# Mutations in an antibody Fv modelled against a Bacillus DUF3219 family protein

Target sequence: MELLELNGVRLKMYDCKESAGKNGRVISFILKVTSETYHDIAVLLYEKTFEIKVPKRGLDFRGKITNYYTSVTNLYNKDETGDFFVEMTEI

Starting Fv, numbered sequentially along each chain: VH: QVQLQESGAELVRPGASVKLSCKASGYTFTNYNMNWVKQRPGQGLEWIGNINPKNGVTNYNQKFKDKATLTVDKSSNTAYIQLSSPTSEDSAVYYCTREELFVLYWGQGTTLTVSA VL: DIQLTQSPALMSASPGEKVTMTCSASSSIDLVYWYQQKPRSSPKPWIYLTSKLESGVPARFSGSGSGTSYSLTISSMEAEDAATYYCQQHYFGLSTFGGGTKLELK

Co-folded model of the target and the binder:
């Protein structure tokens, strides 16, 4: 679990992986969501372009979502968590 | 451009298994869930299920778990729905949809008619 | 499971009239998505995240709601707005549609 900032919003991310694409950096990670956090995370992701900071890795770049998918979870069951898999590519 | 091209209309007899296809293009097929939706003539939309094309994991509406089987072929960027033991209740338009940030983007639909 | 009930099932409006249709959930949910479907056509995304308009959707449309009660509003009916509108909610990986509201031009 690591700190991620997207457009100034601090998030906990899991399984962060970095790679280099033809057009710049590629970063992928998992966000864990609950019924309490789902709305704010969904609204954030719909901004589609981001200032991306990962302090422990020294990352500070602008990127866009280039892939995502979710786990299968009924978030409206008590204490359930869902996974957002997100990939962002530097722009 | 993103496109979902579904197979053509099908006419089948009751009991004969049928498999409908949805060929995707214009995006990375394995990175977005594919959903299937049923619409009977003059009726509303029923979600059948989805499949994650990367790992093949499926989820079904309980109503359809014994009726529908969702699969993908990654080499051809094609999703499939197989309907077992069709009856007249299965006569409908079947849509494939690409899920992006929870919004569904729809193919043109395939009409299935099950007749005696 | 979450059930969505749309009301009314059928309605008519004259050009210029305000139109409001509702989507009621059987238990509290957070976000609703709306689709427009015209005859012989696939549904189109219309409103996402309860209140945000998809690209190309006229500004006369709006969405609102929370908890168990959600609505789609057209501030001033146009002929091209005649269609069937469906609401949708989803869990991660599971989805439910309402039964639809058919809006006809009077």
């Amino acid at each position: 679990m690591e700190l991620l900032e997207l457009n100034g919003v601090r998030l906990k991310m899991y399984d962060c992986k970095e790679s280099a694409g033809k057009n710049g950096r590629v970063i992928s990670f998992i966000l864990k969501v609950t019924s309490e956090t789902y709305h704010d995370i969904a609204v954030l992701l719909y901004e589609k372009t981001f200032e991306i900071k990962v302090p422990k890795r020294g990352l500070d770049f602008r990127g866009k979502i280039t892939n995502y998918y979710t786990s299968v979870t009924n978030l409206y069951n008590k204490d359930e968590t869902g996974d957002f898999f997100v990939e962002m590519t530097e722009i | 451009q993103v496109q979902l091209q579904e197979s053509g209309a099908e006419l089948v007899r009751p009991g004969a298994s049928v498999k409908l296809s949805c060929k995707a293009s214009g995006y990375t097929f394995t990175n977005y869930n594919m959903n299937w939706v049923k619409q009977r003539p003059g009726q509303g939309l029923e979600w059948i299920g989805n499949i994650n094309p990367k790992n093949g994991v499926t989820n079904y509406n309980q109503k359809f778990k014994d009726k529908a089987t969702l699969t993908v072929d990654k080499s051809s960027n094609t999703a499939y729905i197989q309907l077992s033991s069709p009856t007249s209740e299965d006569s409908a338009v079947y849509y494939c949809t690409r899920e992006e940030l929870f919004v569904l983007y729809w193919g043109q639909g395939t009409t299935l008619t099950v007749s005696a | 499971d979450i059930q969505l009930t749309q009301s009314p099932a059928l309605m008519s409006a004259s050009p210029g009239e305000k139109v409001t249709m509702t989507c009621s959930a059987s238990s509290s949910i957070d976000l609703v998505y709306w689709y427009q479907q015209k005859p012989r056509s696939s549904p189109k995304p219309w409103i996402y995240l309860t209140s945000k308009l998809e690209s190309g959707v006229p500004a006369r449309f709006s969405g609102s709601g929370s908890g168990t009660s959600y609505s789609l509003t057209i501030s001033s009916m146009e002929a091209e707005d005649a269609a069937t509108y469906y609401c949708q909610q989803h869990y991660f990986g599971l989805s439910t549609f309402g039964g639809g509201t058919k809006l006809e031009l009077k």

All structures and outcomes here were computed rather than measured, and experiments might show different effects on binding.

## N to E at position H:31

The first step changed N to E at position H:31, in CDR-H1 (H: and L: mark the binder's heavy and light chains; unprefixed residues are the target's). The asparagine had only grazed N67, Y68 and Y69. The mutation brought a large predicted gain, and the variant became the parent sequence. The glutamate rested against T66, while H:N33 gained a hydrogen bond to the Y68 backbone, suggesting a better seat along this strand.

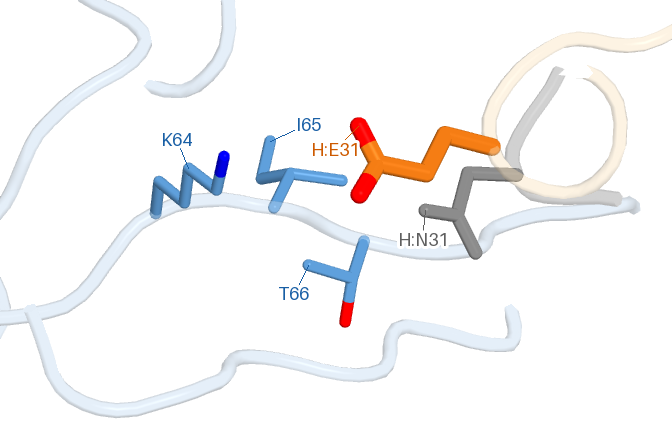
N to E at H:31 near K64, I65 and T66, with the old side chain gray (overlaid on the new pose), the new one orange and target residues blue. Dashes in these pictures mark polar contacts in a single prediction; the description keeps to bonds found in a majority of the models.

## D to S at position L:30

L:D30, in CDR-L1, lay against helix residue H39 and hydrogen-bonded to its backbone. Serine left predicted binding essentially unchanged, so aspartate stayed. The serine bonded to the S35 backbone and contacted Y76, apparently an even trade.

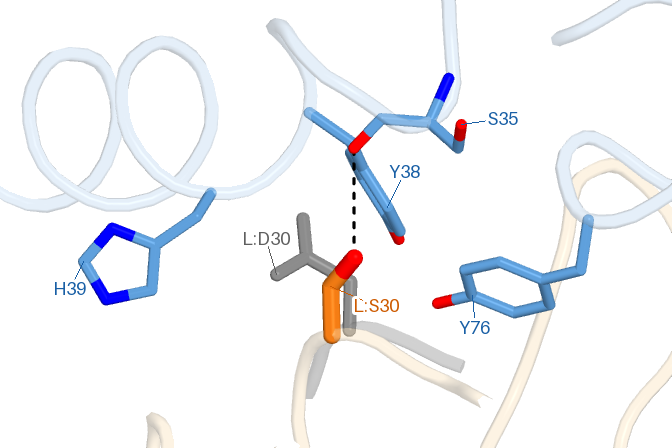
D to S at L:30, with S35, Y38, H39 and Y76.

## L to Y at position H:101, F to L at H:102 and L to R at L:94

In CDR-H3, H:L101 touched L45, Y46 and Y68, and H:F102 touched Y38, Y68, T70 and F84; L:L94 merely brushed V72. With tyrosine, leucine and arginine in their respective places, the variant was a far poorer predicted binder. It could not be placed reliably on the target. Disruption of the hydrophobic CDR-H3 contacts was plausible, but no mutation could be singled out.

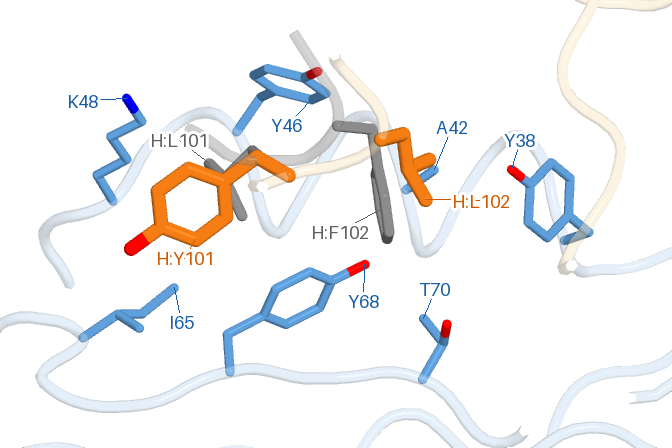
L to Y at H:101 and F to L at H:102, with Y38, Y46, Y68 and T70.

## E to S at position H:31, D to S at L:30 and H to N at L:90

Before this step, H:E31 touched T66, L:D30 touched H39, and L:H90 hydrogen-bonded to Y38. Substituting two serines and an asparagine caused a large predicted loss. H:S31 bonded to N67 and L:S30 met Y38 and H39, but L:N90 hardly reached Y38. H:N33 and H:N52 lost their bonds to the target strand, which may have explained the combined cost.

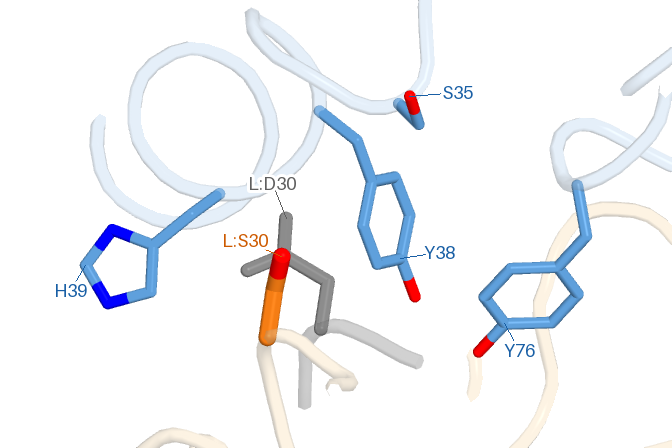
D to S at L:30, with S35, Y38, H39 and Y76.

## E to S at position H:31

Here serine alone replaced the glutamate beside T66. The result was a poorer predicted binder than the parent sequence. Although serine bonded to the T66 backbone, the bonds from H:N33 to Y68 and from L:H90 to Y38 disappeared, so glutamate may have supported the wider pose.

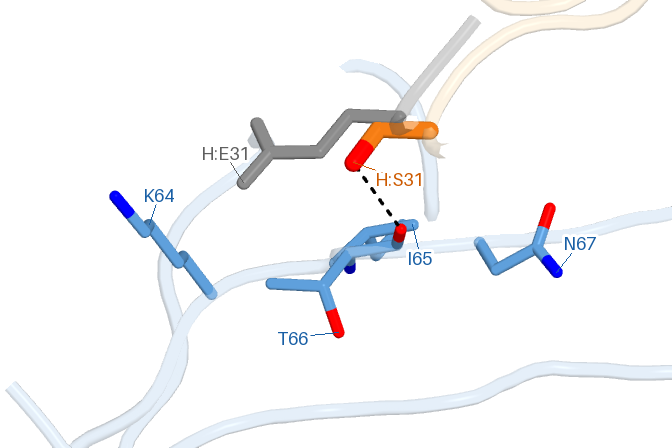
E to S at H:31, with K64, I65, T66 and N67.

## E to Q at position H:31

Glutamine offered the shape of the glutamate at T66 without its charge. A predicted loss followed. T66 remained in contact, yet the same bonds vanished as with serine. This pointed to a role for negative charge, perhaps through nearby K64, although no salt bridge was modelled there.

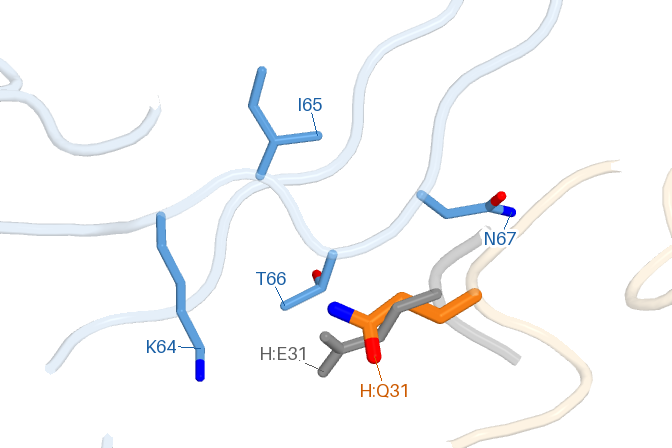
E to Q at H:31, with K64, I65, T66 and N67.

## L to F at position H:101

H:L101, which sat against L45, Y46 and Y68, was enlarged to phenylalanine. This variant was a poorer predicted binder. The ring kept Y46 and Y68 but left L45 for K48 and I65, suggesting that the smaller, branched leucine fitted better between helix and strand.

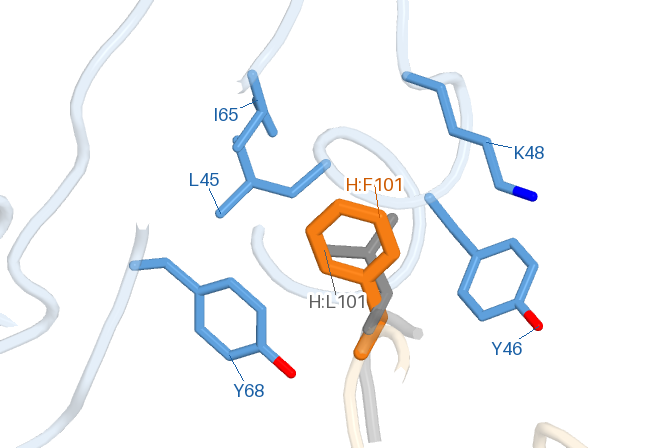
L to F at H:101, with L45, Y46, K48, I65 and Y68.

## N to F at position H:55, L to F at L:31 and H to N at L:90

H:N55, in CDR-H2, scarcely met Y69; L:L31 touched H39; and L:H90 bonded to Y38. Phenylalanine at the first two positions and asparagine at the third produced a predicted gain, and all three entered the parent sequence. H:F55 lay against Y69 and F85, and L:F31 spread across Y38, H39, A42 and V43, while L:N90 only skimmed Y38. The added nonpolar packing probably outweighed the lost polar contacts, though this step could not apportion credit.

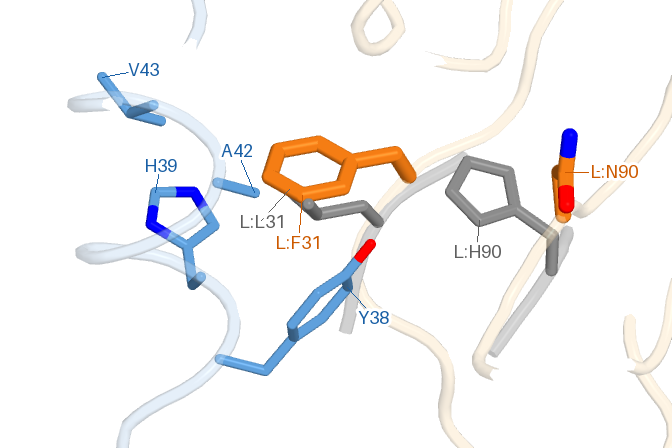
L to F at L:31 and H to N at L:90, with Y38, H39, A42 and V43.

## F to S at position L:31

The ring covering Y38, H39, A42 and V43 was reduced to serine. This mutation gave a predicted loss. Serine retained only faint contact with H39, and L:Y33 lost its bond to Y46, consistent with the helix face needing a bulky partner.

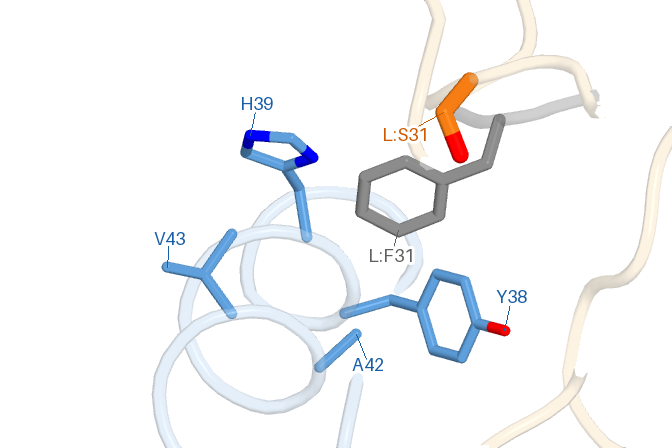
F to S at L:31, with Y38, H39, A42 and V43.

## E to L at position H:100

H:E100, marginally in contact with Y68, became leucine. The parent sequence remained the better predicted binder. Leucine was equally peripheral, so the contacts did not explain the loss. Glutamate had formed a salt bridge with K48 in some other models, hinting that its charge was useful.

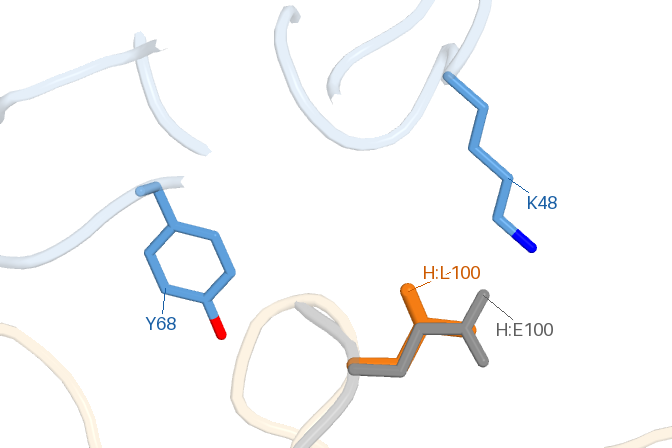
E to L at H:100, with K48 and Y68.

## D to S at position L:30, beside L:F31

In the current parent sequence, L:D30 touched Y38 and H39 and hydrogen-bonded to Y76. Serine yielded a better predicted binder and was carried forward. It touched only H39, but in CDR-L3, L:N90 gained a backbone bond to Y38 and L:Y91 bonded to the S35 backbone. The smaller residue may have let that loop settle differently. Since the same mutation had earlier been neutral, its value seemed to depend on the surrounding sequence.

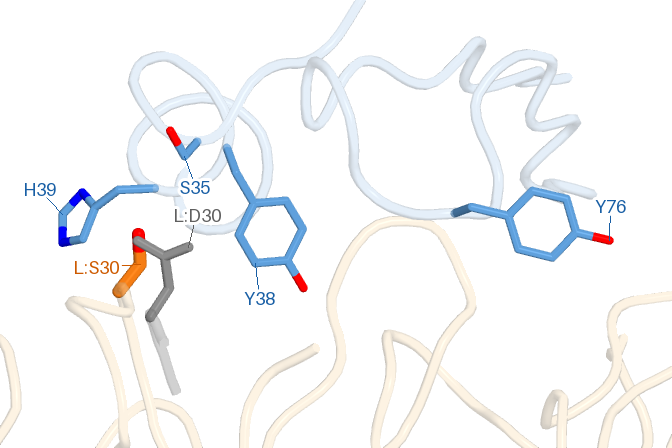
D to S at L:30, with S35, Y38, H39 and Y76.

## F to Y at position H:102

H:F102 now nestled among L45, Y46, Y68 and F84, with a backbone bond to Y68. Adding a hydroxyl to its ring led to a predicted loss. Tyrosine kept only the Y68 contacts, perhaps because this largely nonpolar pocket could not accommodate the extra polar group.

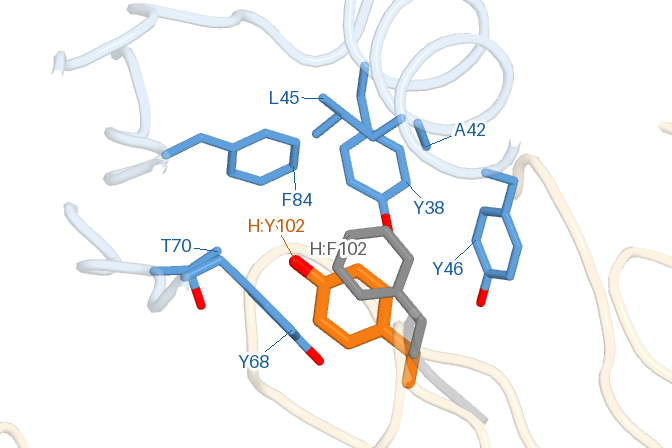
F to Y at H:102, with L45, Y46, Y68 and F84.

## T to S at position H:30, S to D at L:30 and F to L at L:31

H:T30 bonded to N67 through its backbone, L:S30 touched H39, and L:F31 spanned Y38, H39, A42 and V43. Changing them to serine, aspartate and leucine made a poorer predicted binder. H:S30 preserved its bond and L:D30 bonded to the H39 backbone, but L:L31 missed A42 and V43, and L:Y91 left S35. The light-chain reversions were the likelier cause, although they were not isolated.

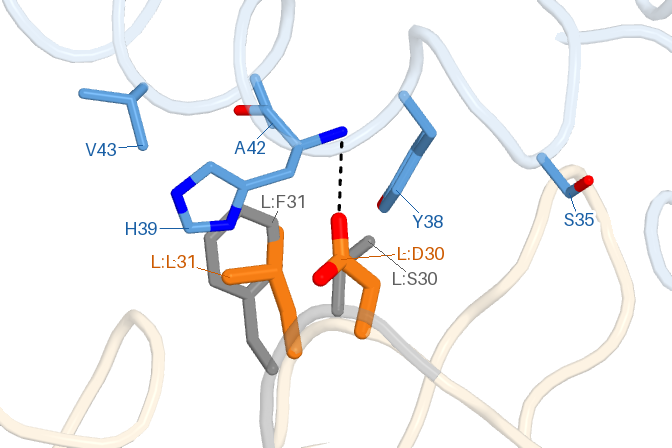
F to L at L:31 and S to D at L:30, with S35, Y38, H39, A42 and V43.

## F to I at position H:102

Isoleucine, nonpolar but not aromatic, replaced the ring among L45, Y46, Y68 and F84. The outcome was a predicted loss. Only the backbone bond to Y68 survived, implying that hydrophobicity without the ring's reach was insufficient.

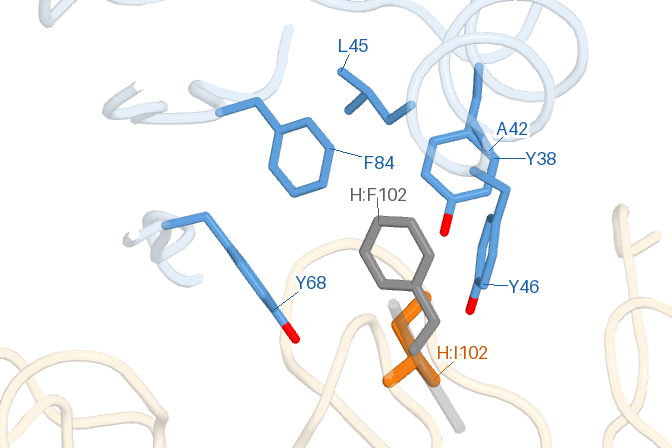
F to I at H:102, with L45, Y46, Y68 and F84.

## F to S at position H:102

The same phenylalanine was exchanged for a small, polar serine, giving a poorer predicted binder. Serine hydrogen-bonded to Y46, which apparently could not compensate for the lost packing and the lost backbone bond to Y68.

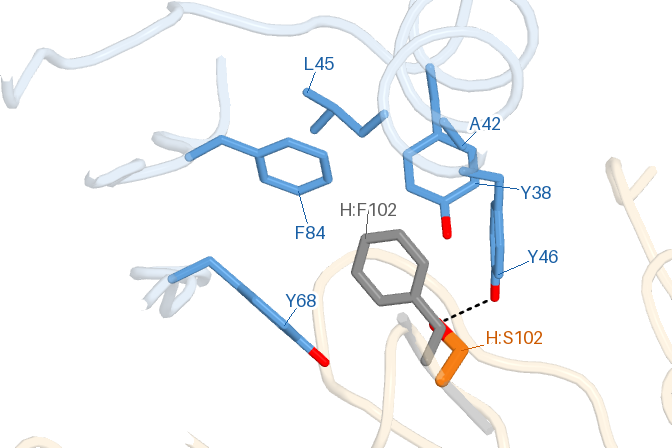
F to S at H:102, with L45, Y46, Y68 and F84.

## F to N at position H:55

H:F55, lying against Y69 and F85, was returned to asparagine. The predicted loss was large. Asparagine hardly met Y69, the pose shifted, and H:N52 and H:V57 also lost their packing against Y69. The ring therefore seemed to anchor CDR-H2 on the target's strands.

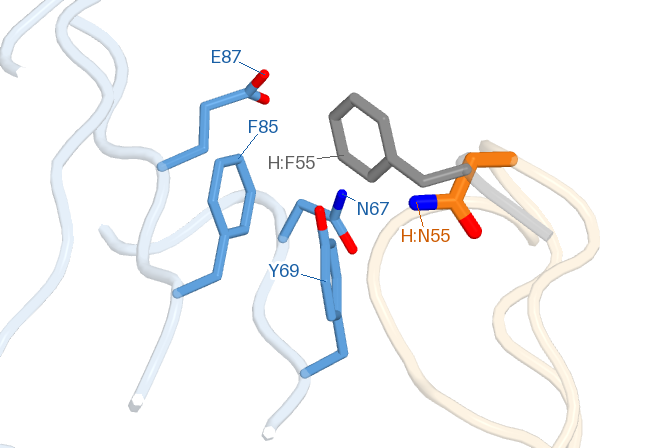
F to N at H:55, with N67, Y69, F85 and E87.

## E to L at position H:31

Leucine was substituted for the glutamate against T66. It made the Fv a poorer predicted binder, despite also touching T66. Local contacts did not account for the difference, but every uncharged residue tried here had fared worse than glutamate, again suggesting an electrostatic contribution.

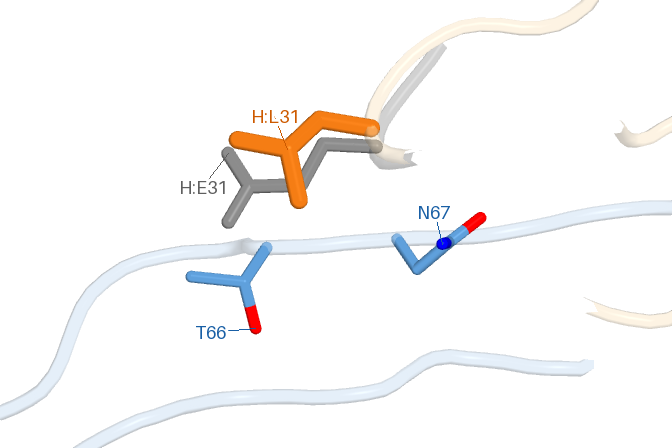
E to L at H:31, with T66 and N67.

## F to S at position L:31, beside L:S30

Serine again replaced the ring over Y38, H39, A42 and V43, this time next to L:S30. A large predicted loss resulted. The serine only grazed Y38 and H39, H:F102 left Y46, and L:Y91 lost its bond to S35. With a small neighbor, the loop may have depended more heavily on the ring.

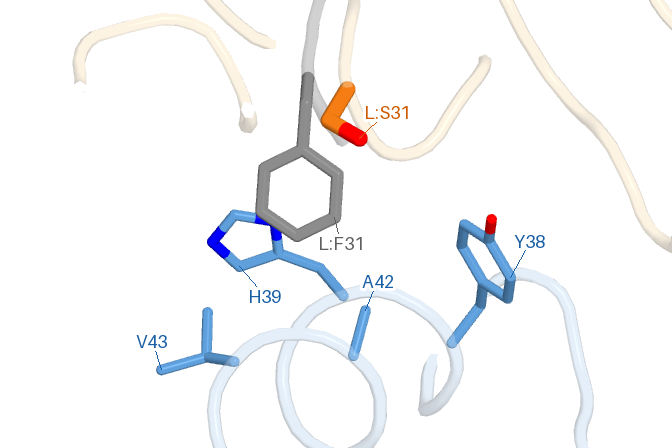
F to S at L:31, with Y38, H39, A42 and V43.

## The resulting design and the target's preferences

The best design carried H:E31, H:F55, L:S30, L:F31 and L:N90. It was a far better predicted binder than the starting Fv, with a confidently modelled interface.

Its sequence was: VH: QVQLQESGAELVRPGASVKLSCKASGYTFTEYNMNWVKQRPGQGLEWIGNINPKFGVTNYNQKFKDKATLTVDKSSNTAYIQLSSPTSEDSAVYYCTREELFVLYWGQGTTLTVSA VL: DIQLTQSPALMSASPGEKVTMTCSASSSISFVYWYQQKPRSSPKPWIYLTSKLESGVPARFSGSGSGTSYSLTISSMEAEDAATYYCQQNYFGLSTFGGGTKLELK

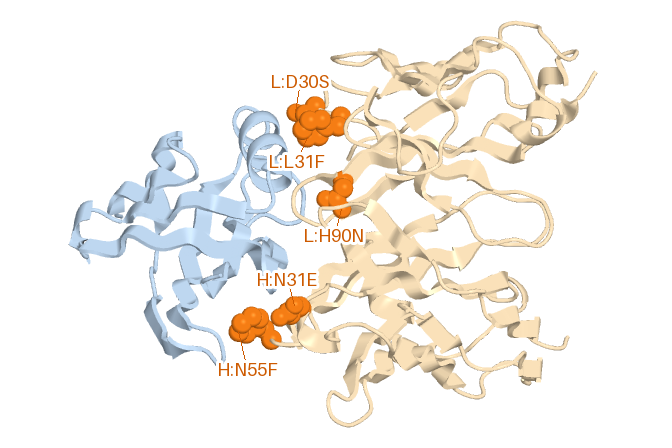
The final complex, with the target pale blue, the binder pale orange and side chains that differ from the start as orange spheres.

The predictions favored phenylalanine at three sites: H:55 against Y69 and F85, L:31 across the helix from Y38 to V43, and H:102 among L45, Y46, Y68 and F84. Around these, they favored leucine at H:101 beside Y46, glutamate at H:31 and H:100, and, in the later background, serine at L:30. Hydrogen bonds to N67, Y68 and T70, a salt bridge from H:K54 to E87, and CDR-L3 contacts around V33, S35 and Y38 completed the interface, though L:N90 was never tested alone.

The predictions disfavored small polar residues at the three aromatic sites, tyrosine or isoleucine at H:102, phenylalanine at H:101, and loss of either glutamate's charge. On this surface, well-fitted nonpolar packing generally appeared to be worth more than an isolated new hydrogen bond.